Designing a minibinder against sulfurtransferase complex subunit TusB

The target is TusB from Oceanospirillales: MTTLHLILASSASGIAALPELTAPGDAILLASDGCYLFPEIPDSVPCYVLSQDAAVRGLSYPQDVRLIQDEEWLNLTLSFDNQVSWL

The starting binder is: SEEMIRELVREKLPDASGPEAEAAFEAMYDQLSRLDSTLREVMAKEGVDDEEEIEAALRRILKKFPIVN

This is the structural model for those sequences.
């Protein structure tokens, strides 16, 4: 059972449980104000970022972070068993 | 399709009030609206423009969306 974790929260407290609820095979997708929370993301799973959301916020990320377009978000959602939103 | 997306967001979010609940609703609504727009573009490329078929596809995708808060 694999989960795509969509991070929409605007503060670290909204994702405090994220390390406890992520498992091998999961992935993180940062979107909206969640793009600011990259420092709080556990490094044990792949991290994706919606490119438009990061660009309008002026944010940059290390090379191992994948910036994706909305179409790839749809593909990611279909490739995981679940998607869970963190608000 | 805006009304459908609002109904889907209500189903996924806890029934709560206040500024935090309103912000959560708007964030989820915005993200689902973007997913809906993207799905419609992809399905149009495959020759699917039937509104009922598109909405059914979106509902199948969103059944996988439990909310953590």
């Amino acid at each position: 059972m694999t989960t795509l974790h969509l991070i929409l929260a605007s503060s670290a407290s909204g994702i405090a449980a994220l390390p406890e609820l992520t498992a091998p095979g999961d992935a993180i997708l940062l979107a909206s104000d969640g793009c600011y929370l990259f420092p709080e993301i556990p490094d044990s799973v792949p991290c994706y970022v919606l490119s438009q959301d990061a660009a309008v916020r002026g944010l940059s990320y290390p090379q191992d972070v994948r910036l994706i377009q909305d179409e790839e978000w749809l593909n990611l959602t279909l490739s995981f068993d679940n998607q869970v939103s963190w608000l | 399709s805006e009304e459908m997306i609002r109904e889907l967001v209500r189903e996924k979010l806890p029934d709560a009030s206040g500024p935090e609940a309103e912000a959560a609703f708007e964030a989820m609504y915005d993200q689902l609206s973007r997913l809906d727009s993207t799905l419609r573009e992809v399905m149009a490329k495959e020759g699917v423009d039937d509104e009922e078929e598109i909405e059914a596809a979106l509902r199948r995708i969103l059944k996988k969306f439990p909310i953590v808060n």

All structures and binding outcomes here are computed predictions, not measurements.

Step 1. Problem: Relative to the starting design, is the A27V/P66Q variant a tighter or a looser binder? Solution: Tighter, by prediction. In the binder's second helix, V27 rests against target L8 and L87, which alanine only grazed. On the binder's strand, Q66 gives up proline's contact with target V84 but adds a backbone hydrogen bond to Q83, plausibly because glutamine has the backbone NH that proline lacks. Binder K64 leaves target D81 and bonds to the backbone of T77 and L78, while binder V68 gains a backbone bond to target L87. Both changes enter the baseline, the best design so far.

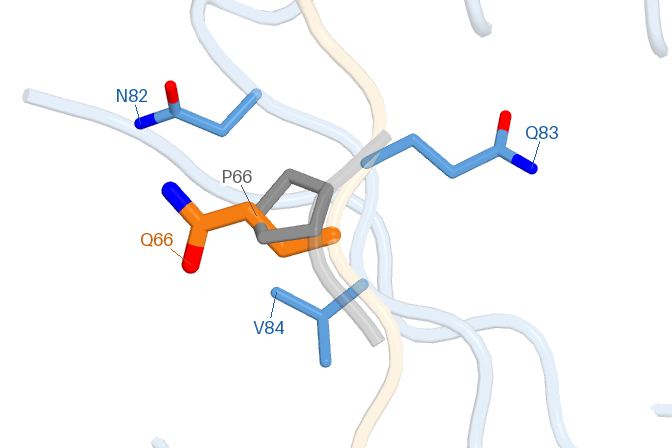
P66Q beside target N82, Q83 and V84, with the old side chain gray, the new one orange and target residues blue. Each close-up shows one of several predicted models, with close polar atoms joined by dashes; the text counts only contacts that most of the models share.

Step 2. Problem: What would you expect if L35Y were applied to the baseline? Solution: Expect roughly unchanged binding. Tyrosine keeps leucine's contacts with target W73 and L74 and also reaches T77. However, binder I61 and K64 both lose their hold on target L78, which may cancel the gain. The baseline stays.

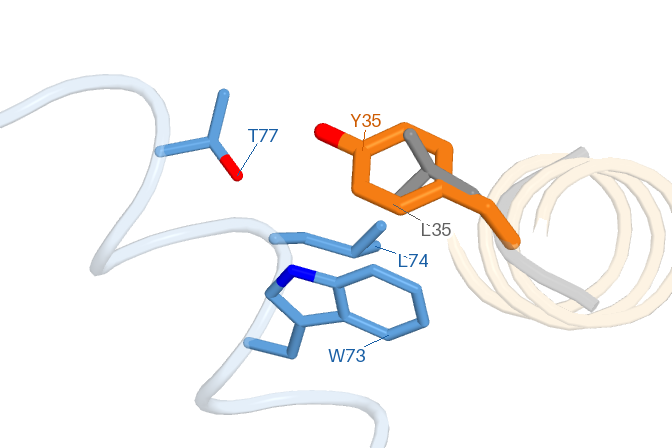
L35Y beside target W73, L74 and T77.

Step 3. Problem: What's the binding verdict on R34P/F65Y? Solution: Unfavorable, with far weaker predicted binding. In the baseline, binder R34 forms salt bridges with target D53 and D70, and binder F65 lies against target T77 and Q83. The variant cannot be placed reliably, so its contacts are unknown. Proline removes the charge and tends to disrupt a helix, making it a likely cause, though F65Y may contribute. Neither is kept.

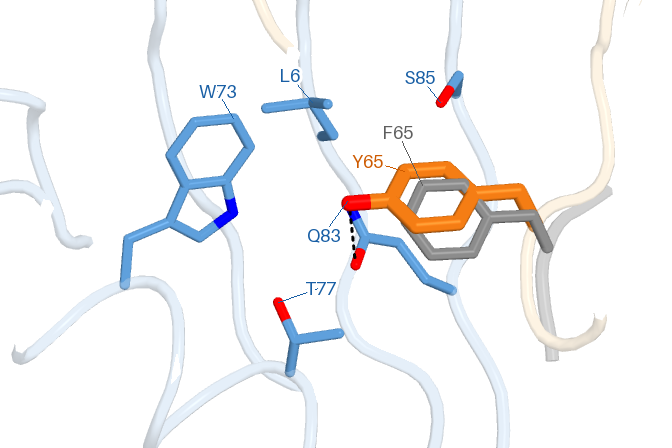
F65Y with target L6, W73, T77, Q83 and S85.

Step 4. Problem: Does I61F/N69F improve complementarity at the interface? Solution: No, predicted binding worsens. In the binder's third helix, F61 reaches target L74 and T77 as well as L78, and the terminal F69 settles against target L87, which asparagine only brushed. Yet binder K64 loses its hydrogen bonds to target T77 and L78, perhaps displaced by the added bulk. The pair is dropped.

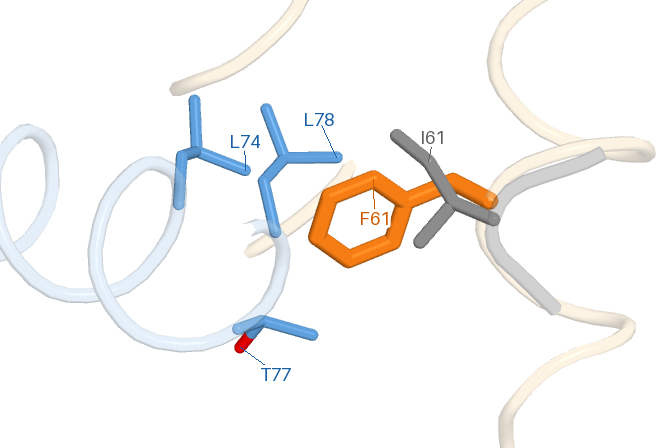
I61F beside target L74, T77 and L78.

Step 5. Problem: Is L13R/Q66M worth synthesizing if the goal is tighter binding? Solution: No, it is predicted to bind worse. The binder's loop residue L13 grazes target L87, whereas R13 finds no lasting partner. M66 keeps the backbone bonds to target Q83 and S85 and adds contact with V84. Binder K64 again loses its bonds to target T77 and L78, which may outweigh that addition. The baseline stands.

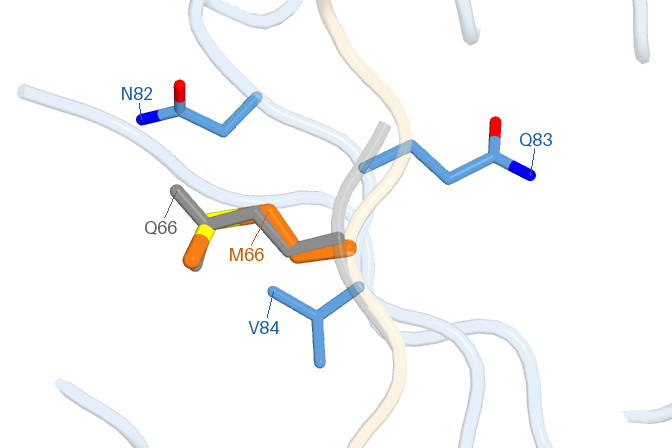
Q66M beside target N82, Q83 and V84.

Step 6. Problem: Relative to the baseline, is L13R/V42A tighter or looser? Solution: Looser, as modelled. This time R13 does lie against target L87, as does binder A24. But A42, in the second helix, loses valine's contact with target E71 and scarcely reaches L74. Binder K64 touches target T77 but no longer bonds to it or to L78. Either loss could matter, and neither change is kept.

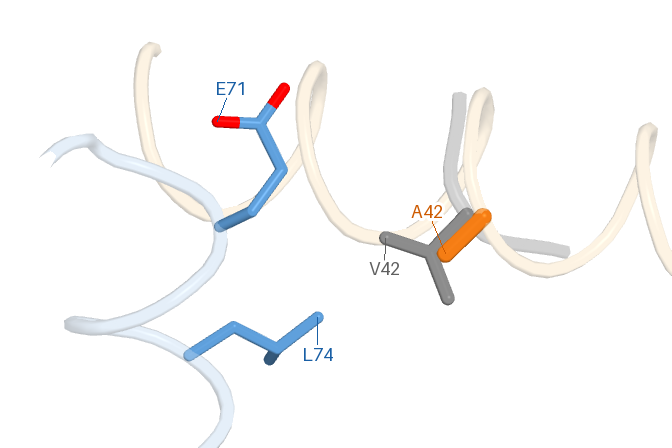
V42A beside target E71 and L74.

Step 7. Problem: What would you expect from V42T alone? Solution: Expect about the same binding. Threonine is shaped like valine but more polar, and like alanine it loses target E71 and only skims L74. This suggests that thinner packing here does not by itself explain step 6. The baseline keeps valine.

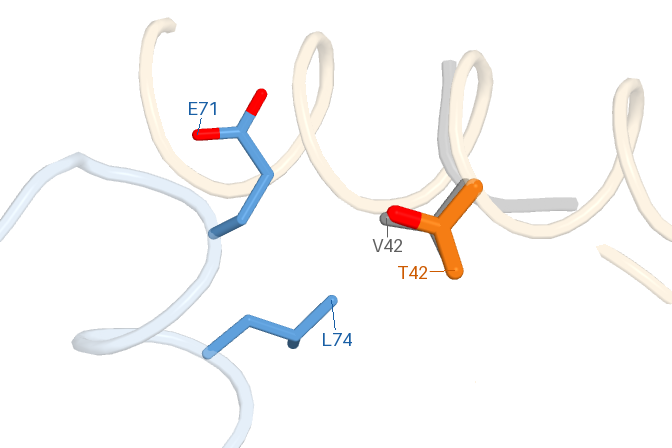
V42T beside target E71 and L74.

Step 8. Problem: What's the verdict on K45R/V68I? Solution: Favorable, with stronger predicted binding. In the second helix, R45 preserves lysine's salt bridge to target E71. On the strand, I68 preserves valine's packing with target V84 and W86 and its backbone bonds to S85 and L87. Binder K64 and N69 gain contacts with target D81 and L87, respectively. Isoleucine may fill its hydrophobic site more fully, but the changes are not separated, and both join the baseline.

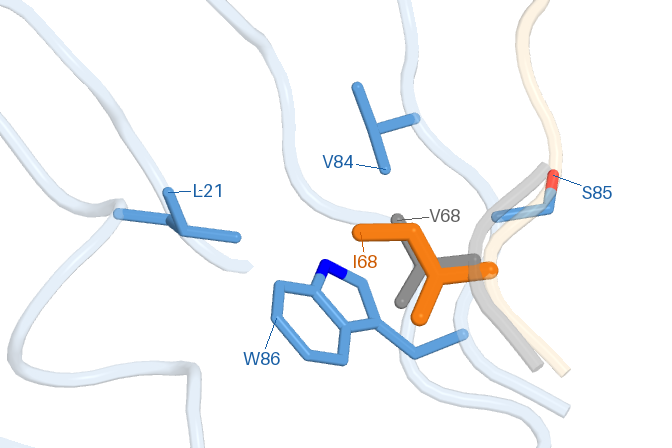
V68I with target L21, V84, S85 and W86.

Step 9. Problem: Does T38V/I67V improve complementarity? Solution: Yes, computed binding improves. Helix residue 38 still meets target D70, E71 and L74, and strand residue 67 still meets target L87, while binder M28 loses touch with target S85. The contacts do not explain the gain, although replacing threonine's hydroxyl with a methyl may suit L74. Both changes are carried forward.

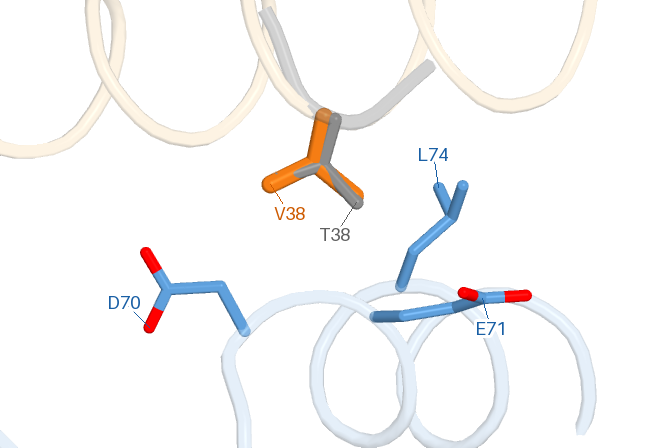
T38V beside target D70, E71 and L74.

Step 10. Problem: Is V27M/L39W worth making for tighter binding? Solution: No, it is expected to bind worse. These larger helix residues find no new partners: M27 still touches target L8 and L87, and W39 still touches L74. Binder M28 regains target S85, but binder V42 loses target L74, possibly through crowding by tryptophan. The baseline is unchanged.

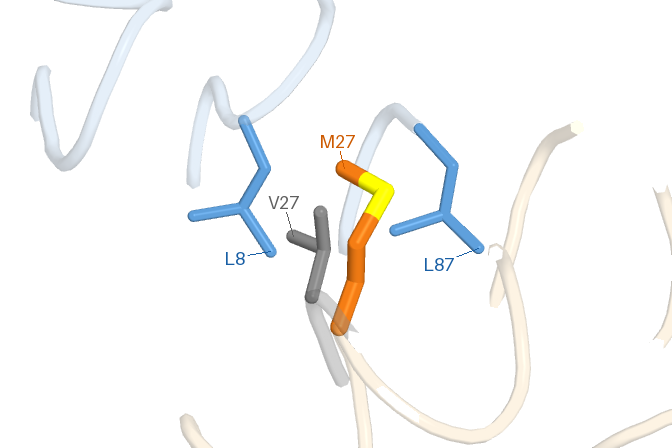
V27M beside target L8 and L87.

Step 11. Problem: Is the F65H variant tighter or looser than the baseline? Solution: It is predicted to be tighter. Phenylalanine lies against target T77 and Q83. Histidine keeps Q83, trades T77 for S85, and forms a hydrogen bond with that serine. A smaller, polar ring seems to suit this polar part of the target's strand. As the only change, H65 earns the credit and enters the baseline.

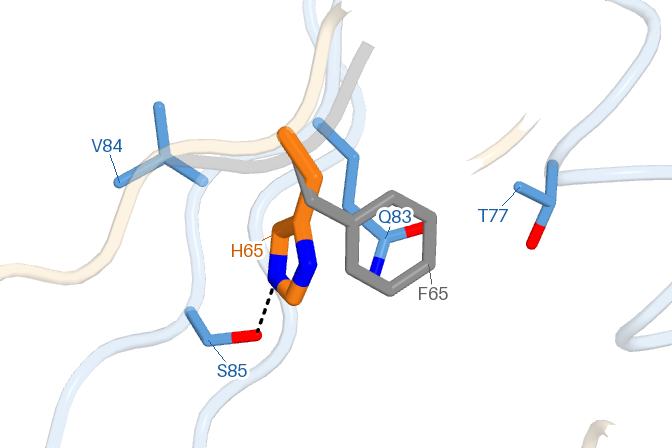
F65H with target T77, Q83, V84 and S85.

Step 12. Problem: What would you expect if L13Y/M28Y were applied? Solution: Expect weaker binding. Y13 makes fuller contact with target L87 than leucine did, and Y28, in the second helix, adds target S85 to its contact with L87. Meanwhile binder V27 loses target L87, and binder K64 loses target N82. The two rings may compete with V27 for room, and both are discarded.

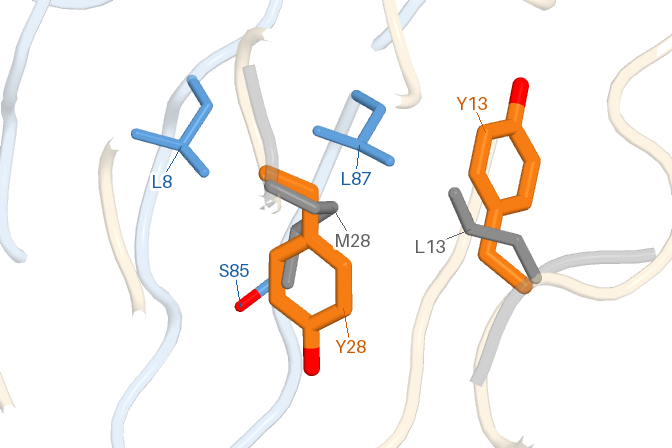
M28Y and L13Y with target L8, S85 and L87.

Step 13. Problem: What's the binding verdict on K64I/I68L? Solution: Unfavorable, with much weaker modelled binding. I64, in the loop before the strand, retains contact with target N82 and the backbone bond to Q83. L68 retains target V84 and W86 and the backbone bonds to S85 and L87. The contacts leave this large drop unexplained; the lost charge or the altered branching could be responsible. Neither change is kept.

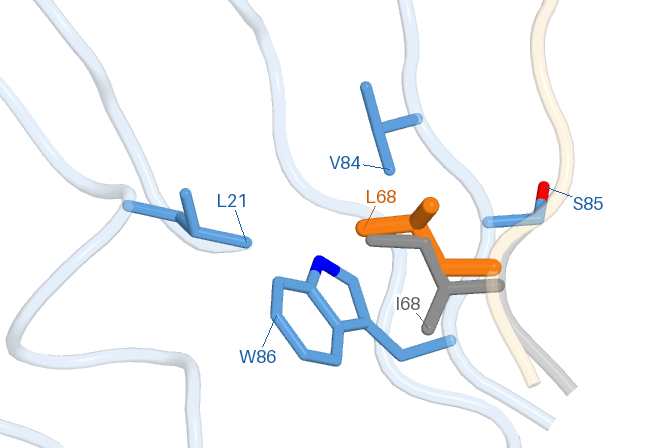
I68L with target L21, V84, S85 and W86.

Step 14. Problem: Does L13A/R34A improve the fit to the target? Solution: No, predicted binding worsens greatly, and no reliable bound arrangement emerges. In the baseline, L13 only brushes target L87, whereas R34 pairs with target D53 and D70 and leans on W73. Losing the arginine is therefore the likelier cause, as in step 3, though it is not isolated. The baseline stays.

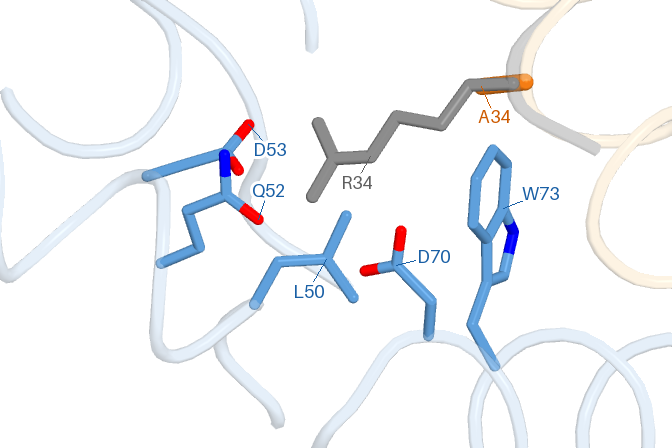
R34A, overlaid on the earlier design's pose, with target L50, Q52, D53, D70 and W73.

Step 15. Problem: Is I61L worth synthesizing for tighter binding? Solution: Probably not; predicted binding looks unchanged. Leucine touches target L74 and T77 in addition to L78, as phenylalanine did in step 4. Neither variant improves, so wider contact from this position seems to offer little. I61 remains.

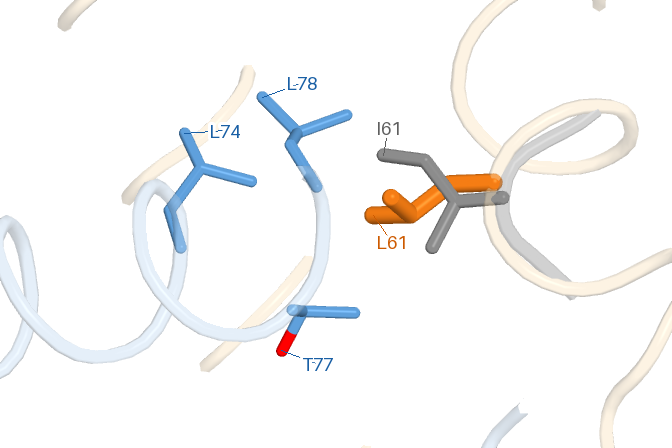
I61L beside target L74, T77 and L78.

Step 16. Problem: Relative to the baseline, is A24Q/L39V tighter or looser? Solution: Tighter, by prediction. Within the second helix, the longer Q24 rests on target L87, which alanine hardly reached, and the smaller V39 keeps target L74. Binder Q31 gains target L6, while binder L35 and K64 lose target L74 and N82, respectively. The helix may sit a little differently, with either change responsible. Both enter the baseline.

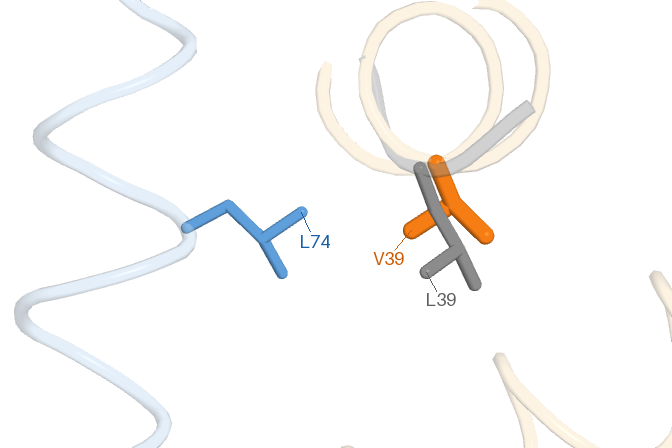
L39V beside target L74.

Step 17. Problem: What would you expect from P19E/I54F? Solution: Expect roughly unchanged binding. Position 19 in the second helix and position 54 in the third make no lasting target contact before or after, which probably explains the outcome. Binder L35 regains target L74 without evident benefit. The baseline stands.

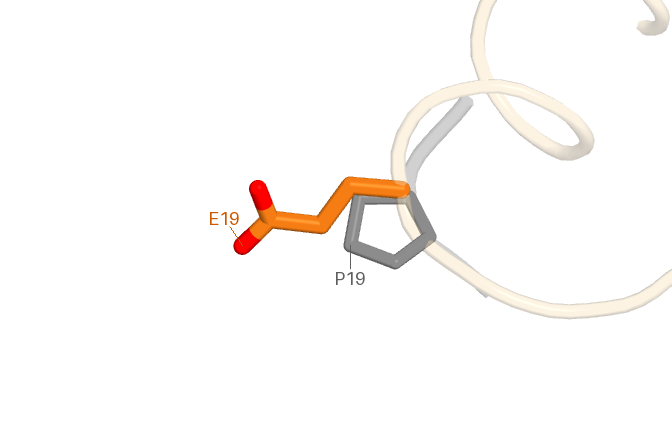
P19E, with no target residue close enough to be drawn.

Step 18. Problem: What's the verdict on R34V/H65E? Solution: Unfavorable, with weaker predicted binding. V34 touches target D70 and W73 but cannot form arginine's salt bridges to D53 and D70. E65 keeps a hydrogen bond to target S85 but loses the ring's packing against Q83 and S85. Binder Q31 and V42 also lose target L6 and L74, respectively. Both changes plausibly cost something, and neither is kept.

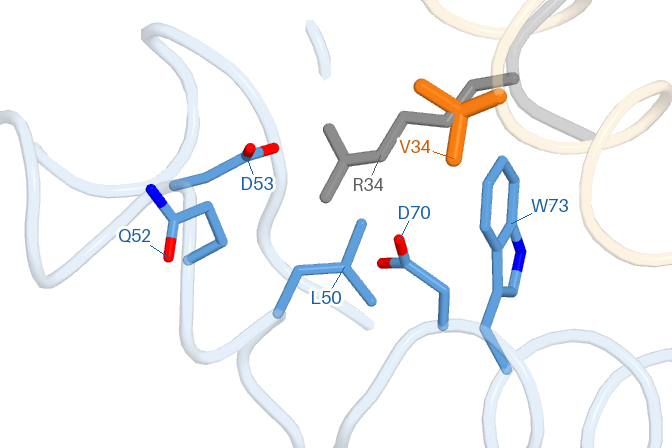
R34V with target L50, Q52, D53, D70 and W73.

The best design is the baseline from step 16, carrying A24Q/A27V/T38V/L39V/K45R/F65H/P66Q/I67V/V68I. It is predicted to bind far better than the start, with a confidently modelled interface. Its sequence is: SEEMIRELVREKLPDASGPEAEAQFEVMYDQLSRLDSVVREVMAREGVDDEEEIEAALRRILKKHQVIN

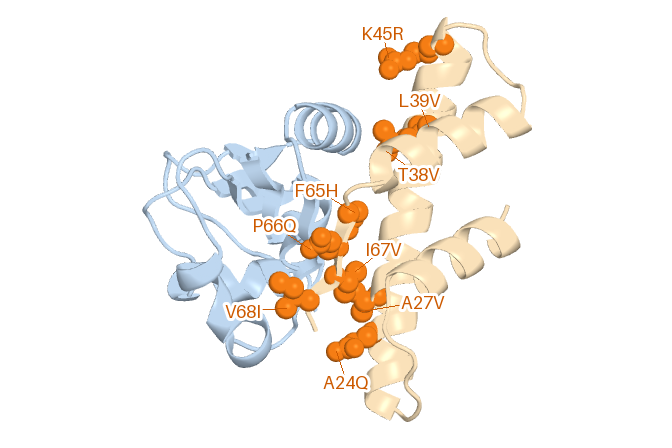
The final complex, with the target pale blue, the binder pale orange and side chains that differ from the start as orange spheres.

The predictions favor a binder that meets TusB with a helix and a strand. On the helix, they favor positive charges facing the target's acidic residues: R34 for D53 and D70, and R45 for E71. Compact hydrophobic residues suit the nearby surface, with binder V27 against target L8 and L87, binder L35 against target W73, and valines at 38, 39 and 42 around target L74, although threonine is tolerated at 42. Binder Q24 reaches target L87, and binder Q31 reaches target L6, L8 and W73.

Along the strand and its preceding loop, the predictions favor backbone pairing of binder K64, Q66 and I68 with target Q83, S85 and L87, with I68 also covering target V84 and W86 and binder V67 touching L87. Histidine at 65, hydrogen bonded to target S85, is the only gain traced to a single change.

The predictions disfavor variants that replace binder R34, combine K64I with I68L, or add bulk through I61F/N69F, V27M/L39W or L13Y/M28Y. Every variant altering binder L13 also fares worse, though always alongside another change. Extra contacts alone do not ensure better predicted binding, especially when neighboring residues lose theirs.